How can a small helical protein grip a surface that mixes exposed prolines, nonpolar side chains, bare backbone and charged groups? That is the problem posed by this site on a zonular occludens toxin domain-containing protein from Aeromonas. All structures and effects here are computed, and none is confirmed by experiment.

Target: MITLITGTPGSGKTLRCVEMLADLRNSDDPKTRSRLIFSNIIDLAPEIGAVAEFDPLRWMDLPEGSLIVVDEFQDFWPSRPSGSKRPESVAALNTHRHRGIDFVLLTQHPGLVDQDIRALVGRHLHAYRPRAQEHSVWYEWSYCETACQPKLKPIPEKKSSTKIFLLCINPQ

Starting binder: GDKAAIEKELKKIVSLVNKSPKKGSGAIKKEIKKRLKELEKSVDKKMKNDKEKKKFKFMIQNLDEYIEAQ

Folding the sequences together gives this model.
Amino acid sequence: MITLITGTPGSGKTLRCVEMLADLRNSDDPKTRSRLIFSNIIDLAPEIGAVAEFDPLRWMDLPEGSLIVVDEFQDFWPSRPSGSKRPESVAALNTHRHRGIDFVLLTQHPGLVDQDIRALVGRHLHAYRPRAQEHSVWYEWSYCETACQPKLKPIPEKKSSTKIFLLCINPQ
Amino acid sequence: GDKAAIEKELKKIVSLVNKSPKKGSGAIKKEIKKRLKELEKSVDKKMKNDKEKKKFKFMIQNLDEYIEAQ
Repeated sequence: MITLITGTPGSGKTLRCVEMLADLRNSDDPKTRSRLIFSNIIDLAPEIGAVAEFDPLRWMDLPEGSLIVVDEFQDFWPSRPSGSKRPESVAALNTHRHRGIDFVLLTQHPGLVDQDIRALVGRHLHAYRPRAQEHSVWYEWSYCETACQPKLKPIPEKKSSTKIFLLCINPQ
Repeated sequence: GDKAAIEKELKKIVSLVNKSPKKGSGAIKKEIKKRLKELEKSVDKKMKNDKEKKKFKFMIQNLDEYIEAQ
């Protein structure tokens, strides 16, 4: 699974990611609970026990079954000109499922990142924080939604949906 | 300051975990567990910051459990 989390600074995208990691560590399944996590997020709670010393461009060298978390991931996989050669780190992503490797990728907006990665996204979470509010509005898609907003006219299909929920953000 | 030496050893252990076959090589697994034990002692003895000490101890615990499950 490749999960994309988007939102502006202060929208709560990092907090949302940290909550997902905490849920993993609190799972009733021992394999899930002890899953190796590689993350470049600064100041993670010690209990997450994520390894910070790794190269995202060499993710294919990491152990099978790992969860790979890359904040500001446009720094490693920026948007590319049409027709340009696909980097090895992007080309290898077609095989991540067979290795049991999952990704959580954070950026401000989908337009900042590699188009082949956008095509492989299986879950997109987007945070919008209304001006001067203590909470964020969250949208969720089963694909990369580049508009980052719900469609006005619902499509009666079972394969994709927009979900909306609120998350309180620490005002610090 | 021995944080950098601890991080370097952790990186080496992760490299060994990557080379460990799925079926679990007894020799590589024993070496990893030995290194994890020694790293935990180094963390306990040399790390002064409680938050960072706790972080490295959780990292070591997760690596140990991963190798045991292999």

The 70-residue binder faces the target with helices 1 and 3. Every mutation is in the binder, and each variant is compared with its parent, the best design so far.

Problem: In helix 1, V14 packs against target F38 and P63; in helix 3, N62 hydrogen-bonds to the backbone of target G49. Does V14P with N62T improve or worsen predicted binding?

Solution: It worsens it greatly, leaving no reliable pose. Proline probably disrupts the helix, and threonine may not reach the target backbone.

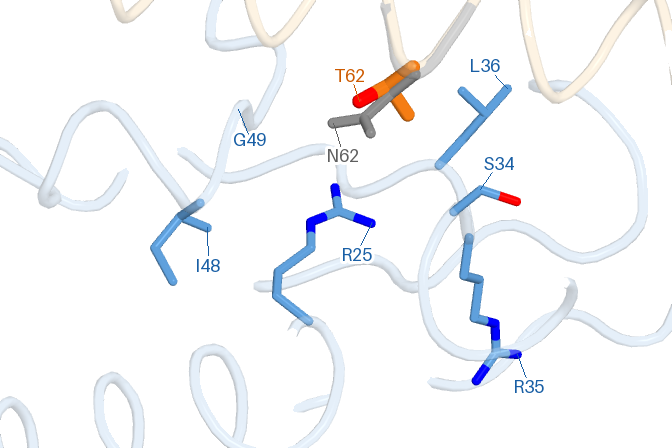
N62T overlaid on the parent's pose near target I48 and G49, with the old side chain gray, the new one orange and target residues blue. Each close-up shows one of several predicted models, with close polar atoms joined by dashes; the text counts only contacts that most of the models share.

Problem: Besides V14, take three residues in helix 3. K54 and F58 touch target P46 and E47, with K54 forming a salt bridge, while M59 covers target G49, A50 and V51. Is V14A, K54I, F58M and M59K expected to enhance binding?

Solution: No, predicted binding falls sharply, and the placement is uncertain. Shrinking nonpolar side chains and putting a charge on a nonpolar patch could both contribute.

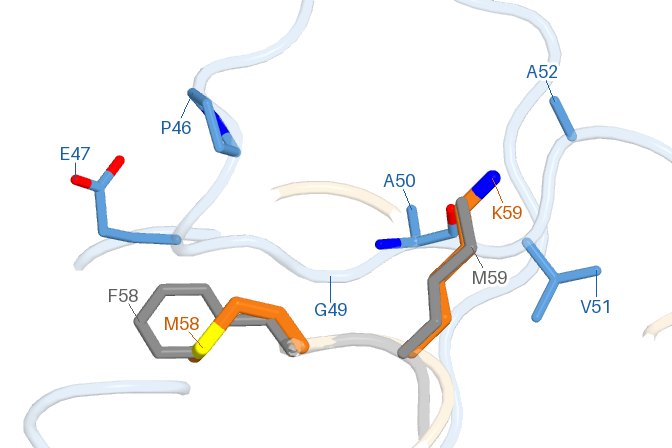
F58M and M59K on the parent's pose, beside target P46, E47 and G49 to A52.

Problem: V17 in helix 1 rests on target P63, and K55 in helix 3 on target P46. Do V17W and K55L make a better or a worse predicted binder?

Solution: A far worse one, with no convincing complex. Tryptophan may be too bulky, or the lysine's charge may be missed.

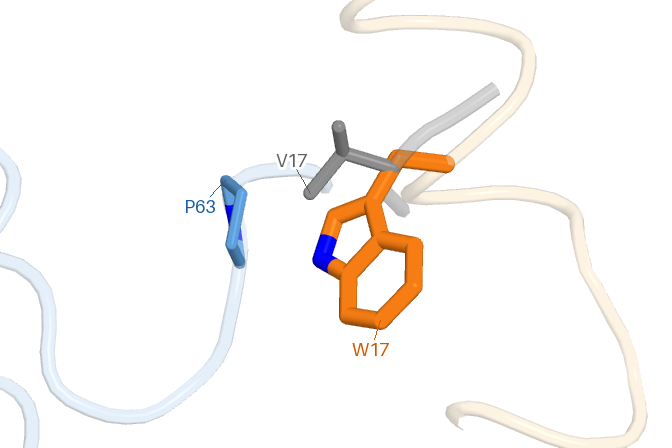
V17W superimposed on the parent's pose at target P63.

Problem: K30, in helix 2, has no steady target contact. Y66, in helix 3, touches target L36 and P63 and hydrogen-bonds to the backbone of target E64. Categorise the predicted effect on affinity of K30A and Y66F together with V14I and M59I.

Solution: Strongly affinity-enhancing, and this becomes the parent. I14 adds target V51 to its contacts, I59 keeps the methionine's patch, and A30 stays clear. F66 gives up the hydrogen bond and lies on target S34 and L36, while binder E65 gains a salt bridge to target R33. Closer nonpolar packing is a plausible reason, though no single mutation can be credited.

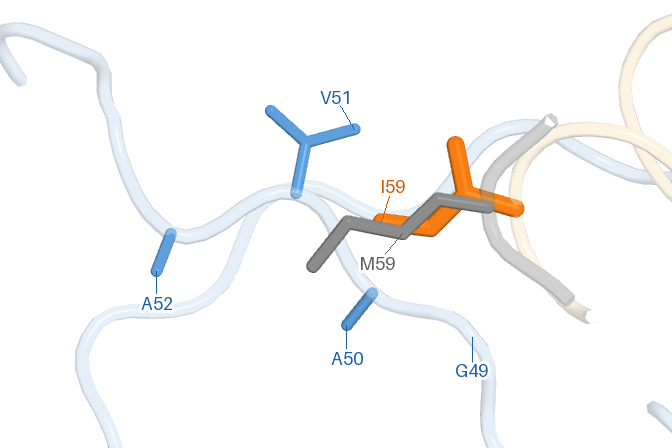
M59I against target G49, A50, V51 and A52.

Problem: E7, in helix 1, sits against the like-charged target E53, and F66 covers target S34 and L36. Will E7D with F66M improve or worsen modelled binding?

Solution: It worsens it severely, and no dependable pose emerges. Aspartate keeps the negative charge, while flexible methionine may substitute poorly for a flat ring.

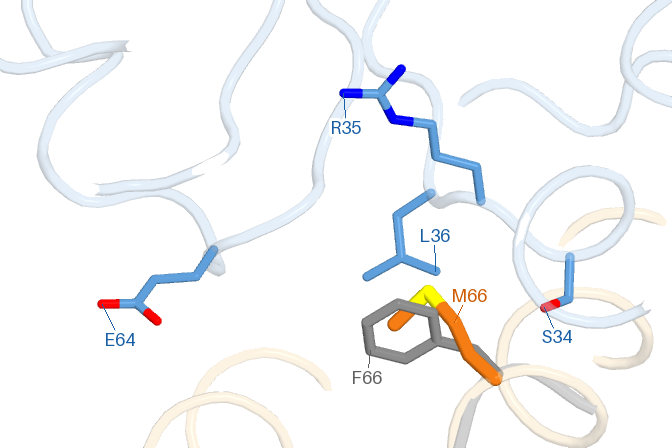
F66M placed on the parent's pose near target S34, L36 and E64.

Problem: K55 still touches target P46, and F66 target S34 and L36. Does the K55Y, F66L variant enhance predicted binding?

Solution: No, it reduces it greatly, with no clear docking position. Losing either the positive charge or the ring at 66 could be responsible.

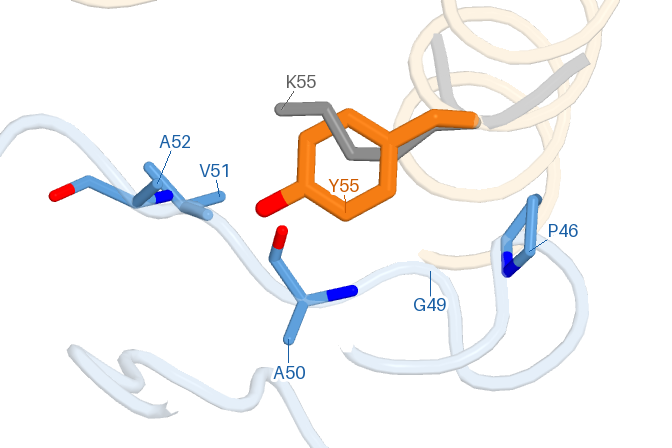
K55Y overlaid on the parent's pose beside target P46 and G49 to A52.

Problem: K54 forms a salt bridge with target E47, and both it and K55 touch target P46. Would you expect K54L with K55R to give a better or a worse binder?

Solution: A better one, by prediction, and both mutations carry forward. L54 keeps the proline contact but loses the salt bridge. R55 also stays on the proline, adding a hydrogen bond to the backbone of target A50 and a salt bridge to target E53. Arginine's reach and multiple donors probably suit this acidic spot.

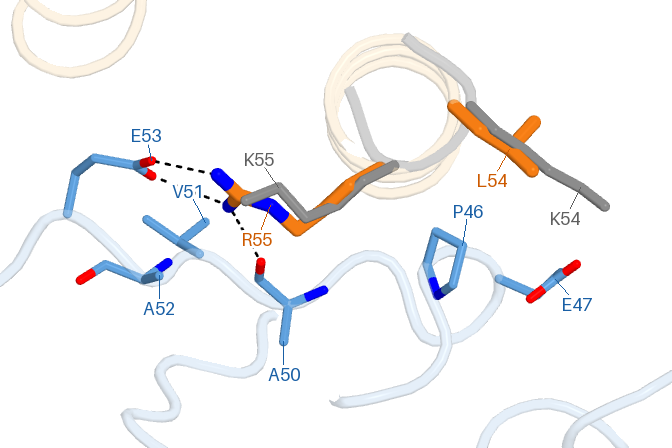
K54L and K55R with target P46, E47, A50 and E53.

Problem: In helix 3, L63 packs on target L36, and A69 on target P30 and K31. Is L63A with A69L predicted to be affinity-enhancing, affinity-reducing or affinity-neutral?

Solution: About neutral, so the parent stays. A63 only grazes target L36, and L69 keeps the alanine's partners. Binder L10 gains target V51, while binder N62 loses its hydrogen bonds to the backbone of target I48 and G49. Gains and losses may cancel.

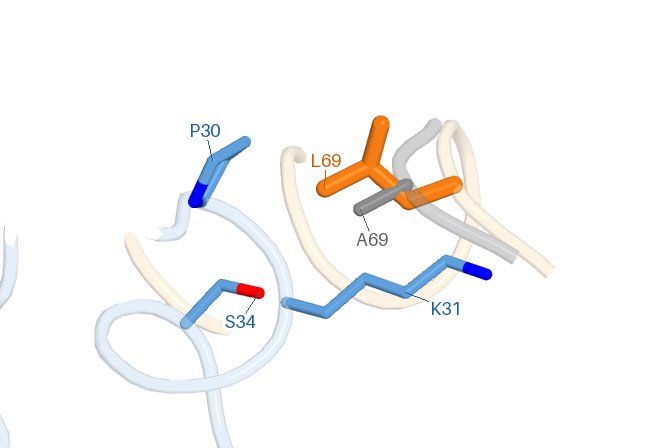
A69L beside target P30, K31 and S34.

Problem: R55 engages target P46, A50 and E53, while F66 lies on target S34 and L36. Is binding predicted to improve or worsen with R55V and F66L?

Solution: It worsens markedly, and the binder has no trustworthy placement. Valine cannot make the arginine's polar bonds, but F66L is shared with an earlier setback and may contribute.

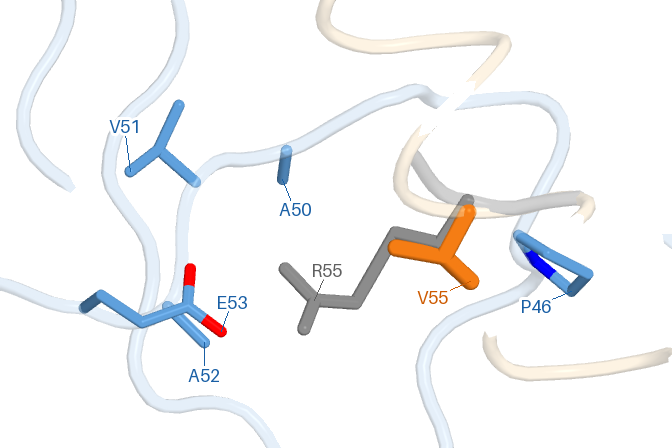
R55V set on the parent's pose near target P46, A50 and E53.

Problem: V17 touches target P63, and A69 target P30 and K31. Does the V17T, A69P variant enhance computed binding?

Solution: No, it reduces it. T17 keeps its contact, but P69 has no steady partner. Binder N62 loses its backbone hydrogen bonds, and binder F66 leaves target S34. Proline may distort the end of helix 3, and threonine's hydroxyl may suit a nonpolar contact poorly.

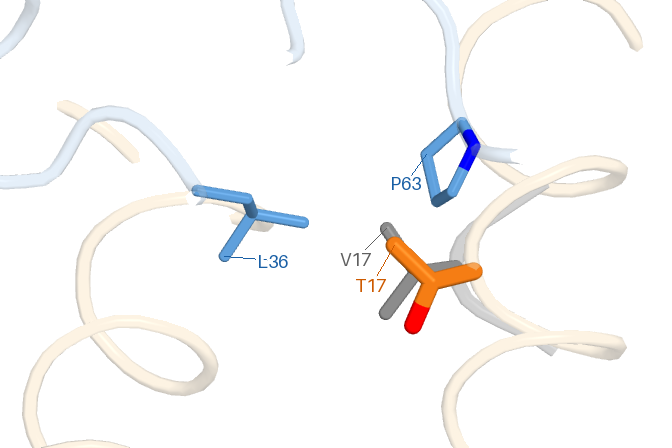
V17T near target L36 and P63.

Problem: E7 meets target E53, I59 covers target G49 to V51, and F66 covers target S34 and L36. Do E7Q, I59L and F66I yield a better or a worse predicted binder?

Solution: A much worse one, whose pose cannot be trusted. Glutamine should ease the charge repulsion, so suspicion falls on the altered shape at 59 or the missing ring at 66.

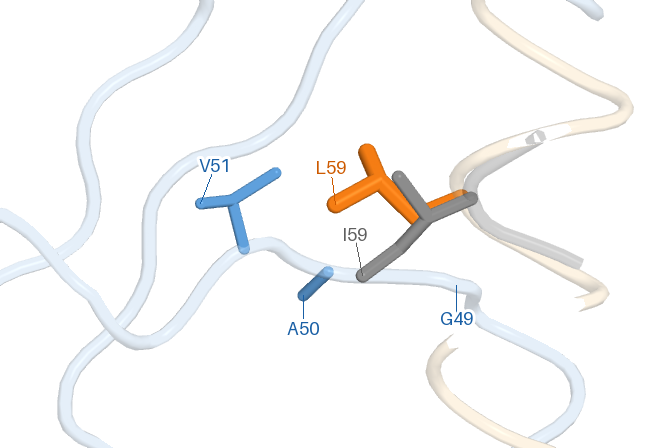
I59L overlaid on the parent's pose at target G49, A50 and V51.

Problem: N62 touches target R25 and bonds to the backbone of target I48 and G49. E65, one turn along helix 3, pairs with target R33 and touches target S34. Categorise the expected effect of N62Y with E65M on affinity.

Solution: Heavily affinity-reducing, with no credible complex. Tyrosine may crowd this polar spot, and methionine cannot form the salt bridge.

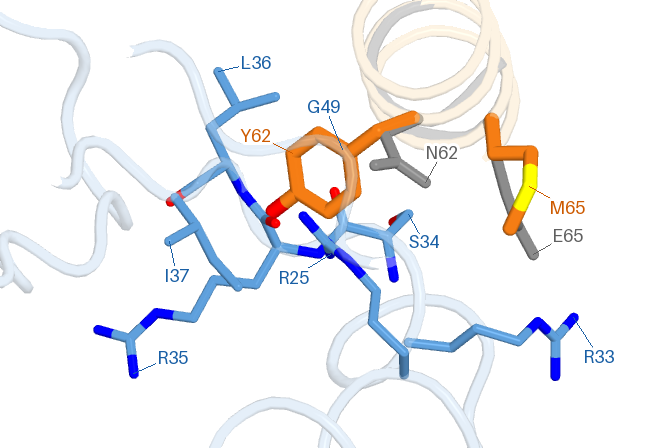
N62Y and E65M on the parent's pose, among target R25, R33, S34 and G49.

Problem: E7, N62 and E65 have those same partners, including target E53, R25 and R33 respectively. Do E7Y, N62Q and E65D improve or worsen predicted binding?

Solution: They worsen it. Y7 packs on target E53, and Q62 hydrogen-bonds to target R25 instead of the backbone. D65 loses the salt bridge and only brushes target S34, which binder F66 also leaves. Aspartate may be too short here.

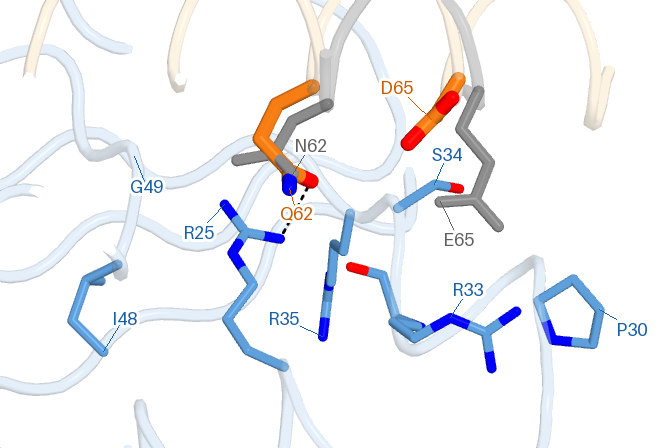
N62Q and E65D with target R25, R33, S34 and G49.

Problem: In helix 1, V17 and N18 touch target P63, N18 also bonds to the backbone of target D61, and P21 has no steady contact. Is the V17I, N18A, P21V variant predicted to enhance binding?

Solution: Yes, and it becomes the parent. I17 and A18 both pack on target P63, without the hydrogen bond, and V21 skims target E64. Binder F56 and F58 gain target E53 and P46 respectively, while binder R55 keeps only its salt bridge. A more nonpolar face on the proline, or a steadier helix, could explain the gain.

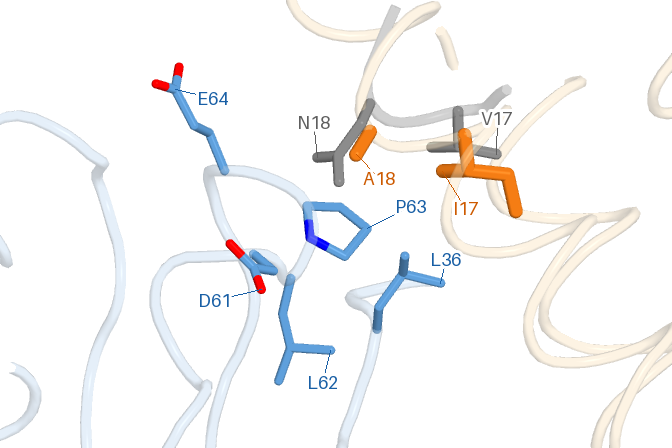
V17I and N18A beside target D61, P63 and E64.

Problem: L10, in helix 1, touches target E53. L54 and F58 pack on target P46, with F58 also reaching target E47. Will L10Y, L54Y and F58V give a better or a worse modelled binder?

Solution: A far worse one. Y10 hydrogen-bonds to target E53 and reaches target V51, and Y54 adds target E47. However, V58 leaves the proline, touching target E47 and G49, and binder K51 and N62 lose their bonds to target D43 and R25. These losses may outweigh the new contacts.

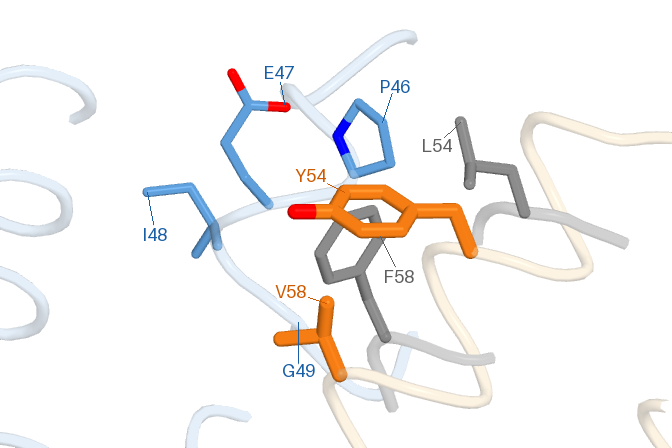
L54Y and F58V against target P46, E47, I48 and G49.

The best design carries V14I, V17I, N18A, P21V, K30A, K54L, K55R, M59I and Y66F. It has a confidently modelled interface and is predicted to bind far better than the start.

Final binder: GDKAAIEKELKKIISLIAKSVKKGSGAIKAEIKKRLKELEKSVDKKMKNDKEKLRFKFIIQNLDEFIEAQ

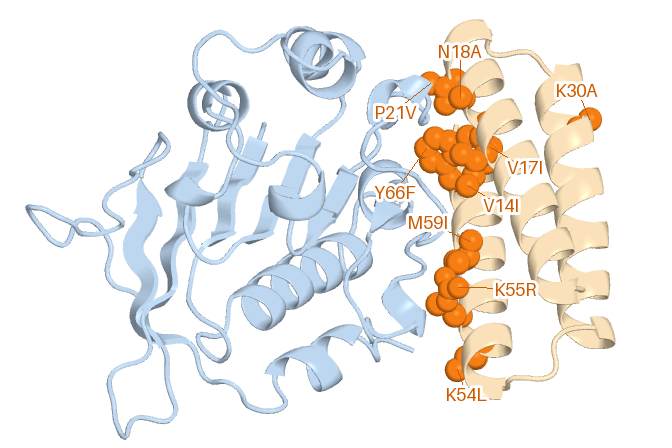
The final complex, with the target pale blue, the binder pale orange and the mutated side chains as orange spheres.

What does this target want? The predictions favor nonpolar packing from both helices. Binder I14 covers target F38, V51 and P63, with binder I17 and A18 joining it on that proline. Binder L54 and F58 cover target P46, and binder I59 lies along target G49 to V51. An aromatic ring is favored at binder position 66, over target S34 and L36. Around this packing, the predictions favor positive charges at binder 51 and 55, facing target D43 and E53, and asparagine at binder 62, bonding to target R25 and the backbone of target S34.

They disfavor new prolines in the contacting helices, smaller side chains at binder 14 or 58, large rings at 17 or 62, uncharged residues at 55 and aliphatic residues at 66. Because every variant combines mutations, these preferences remain inferences.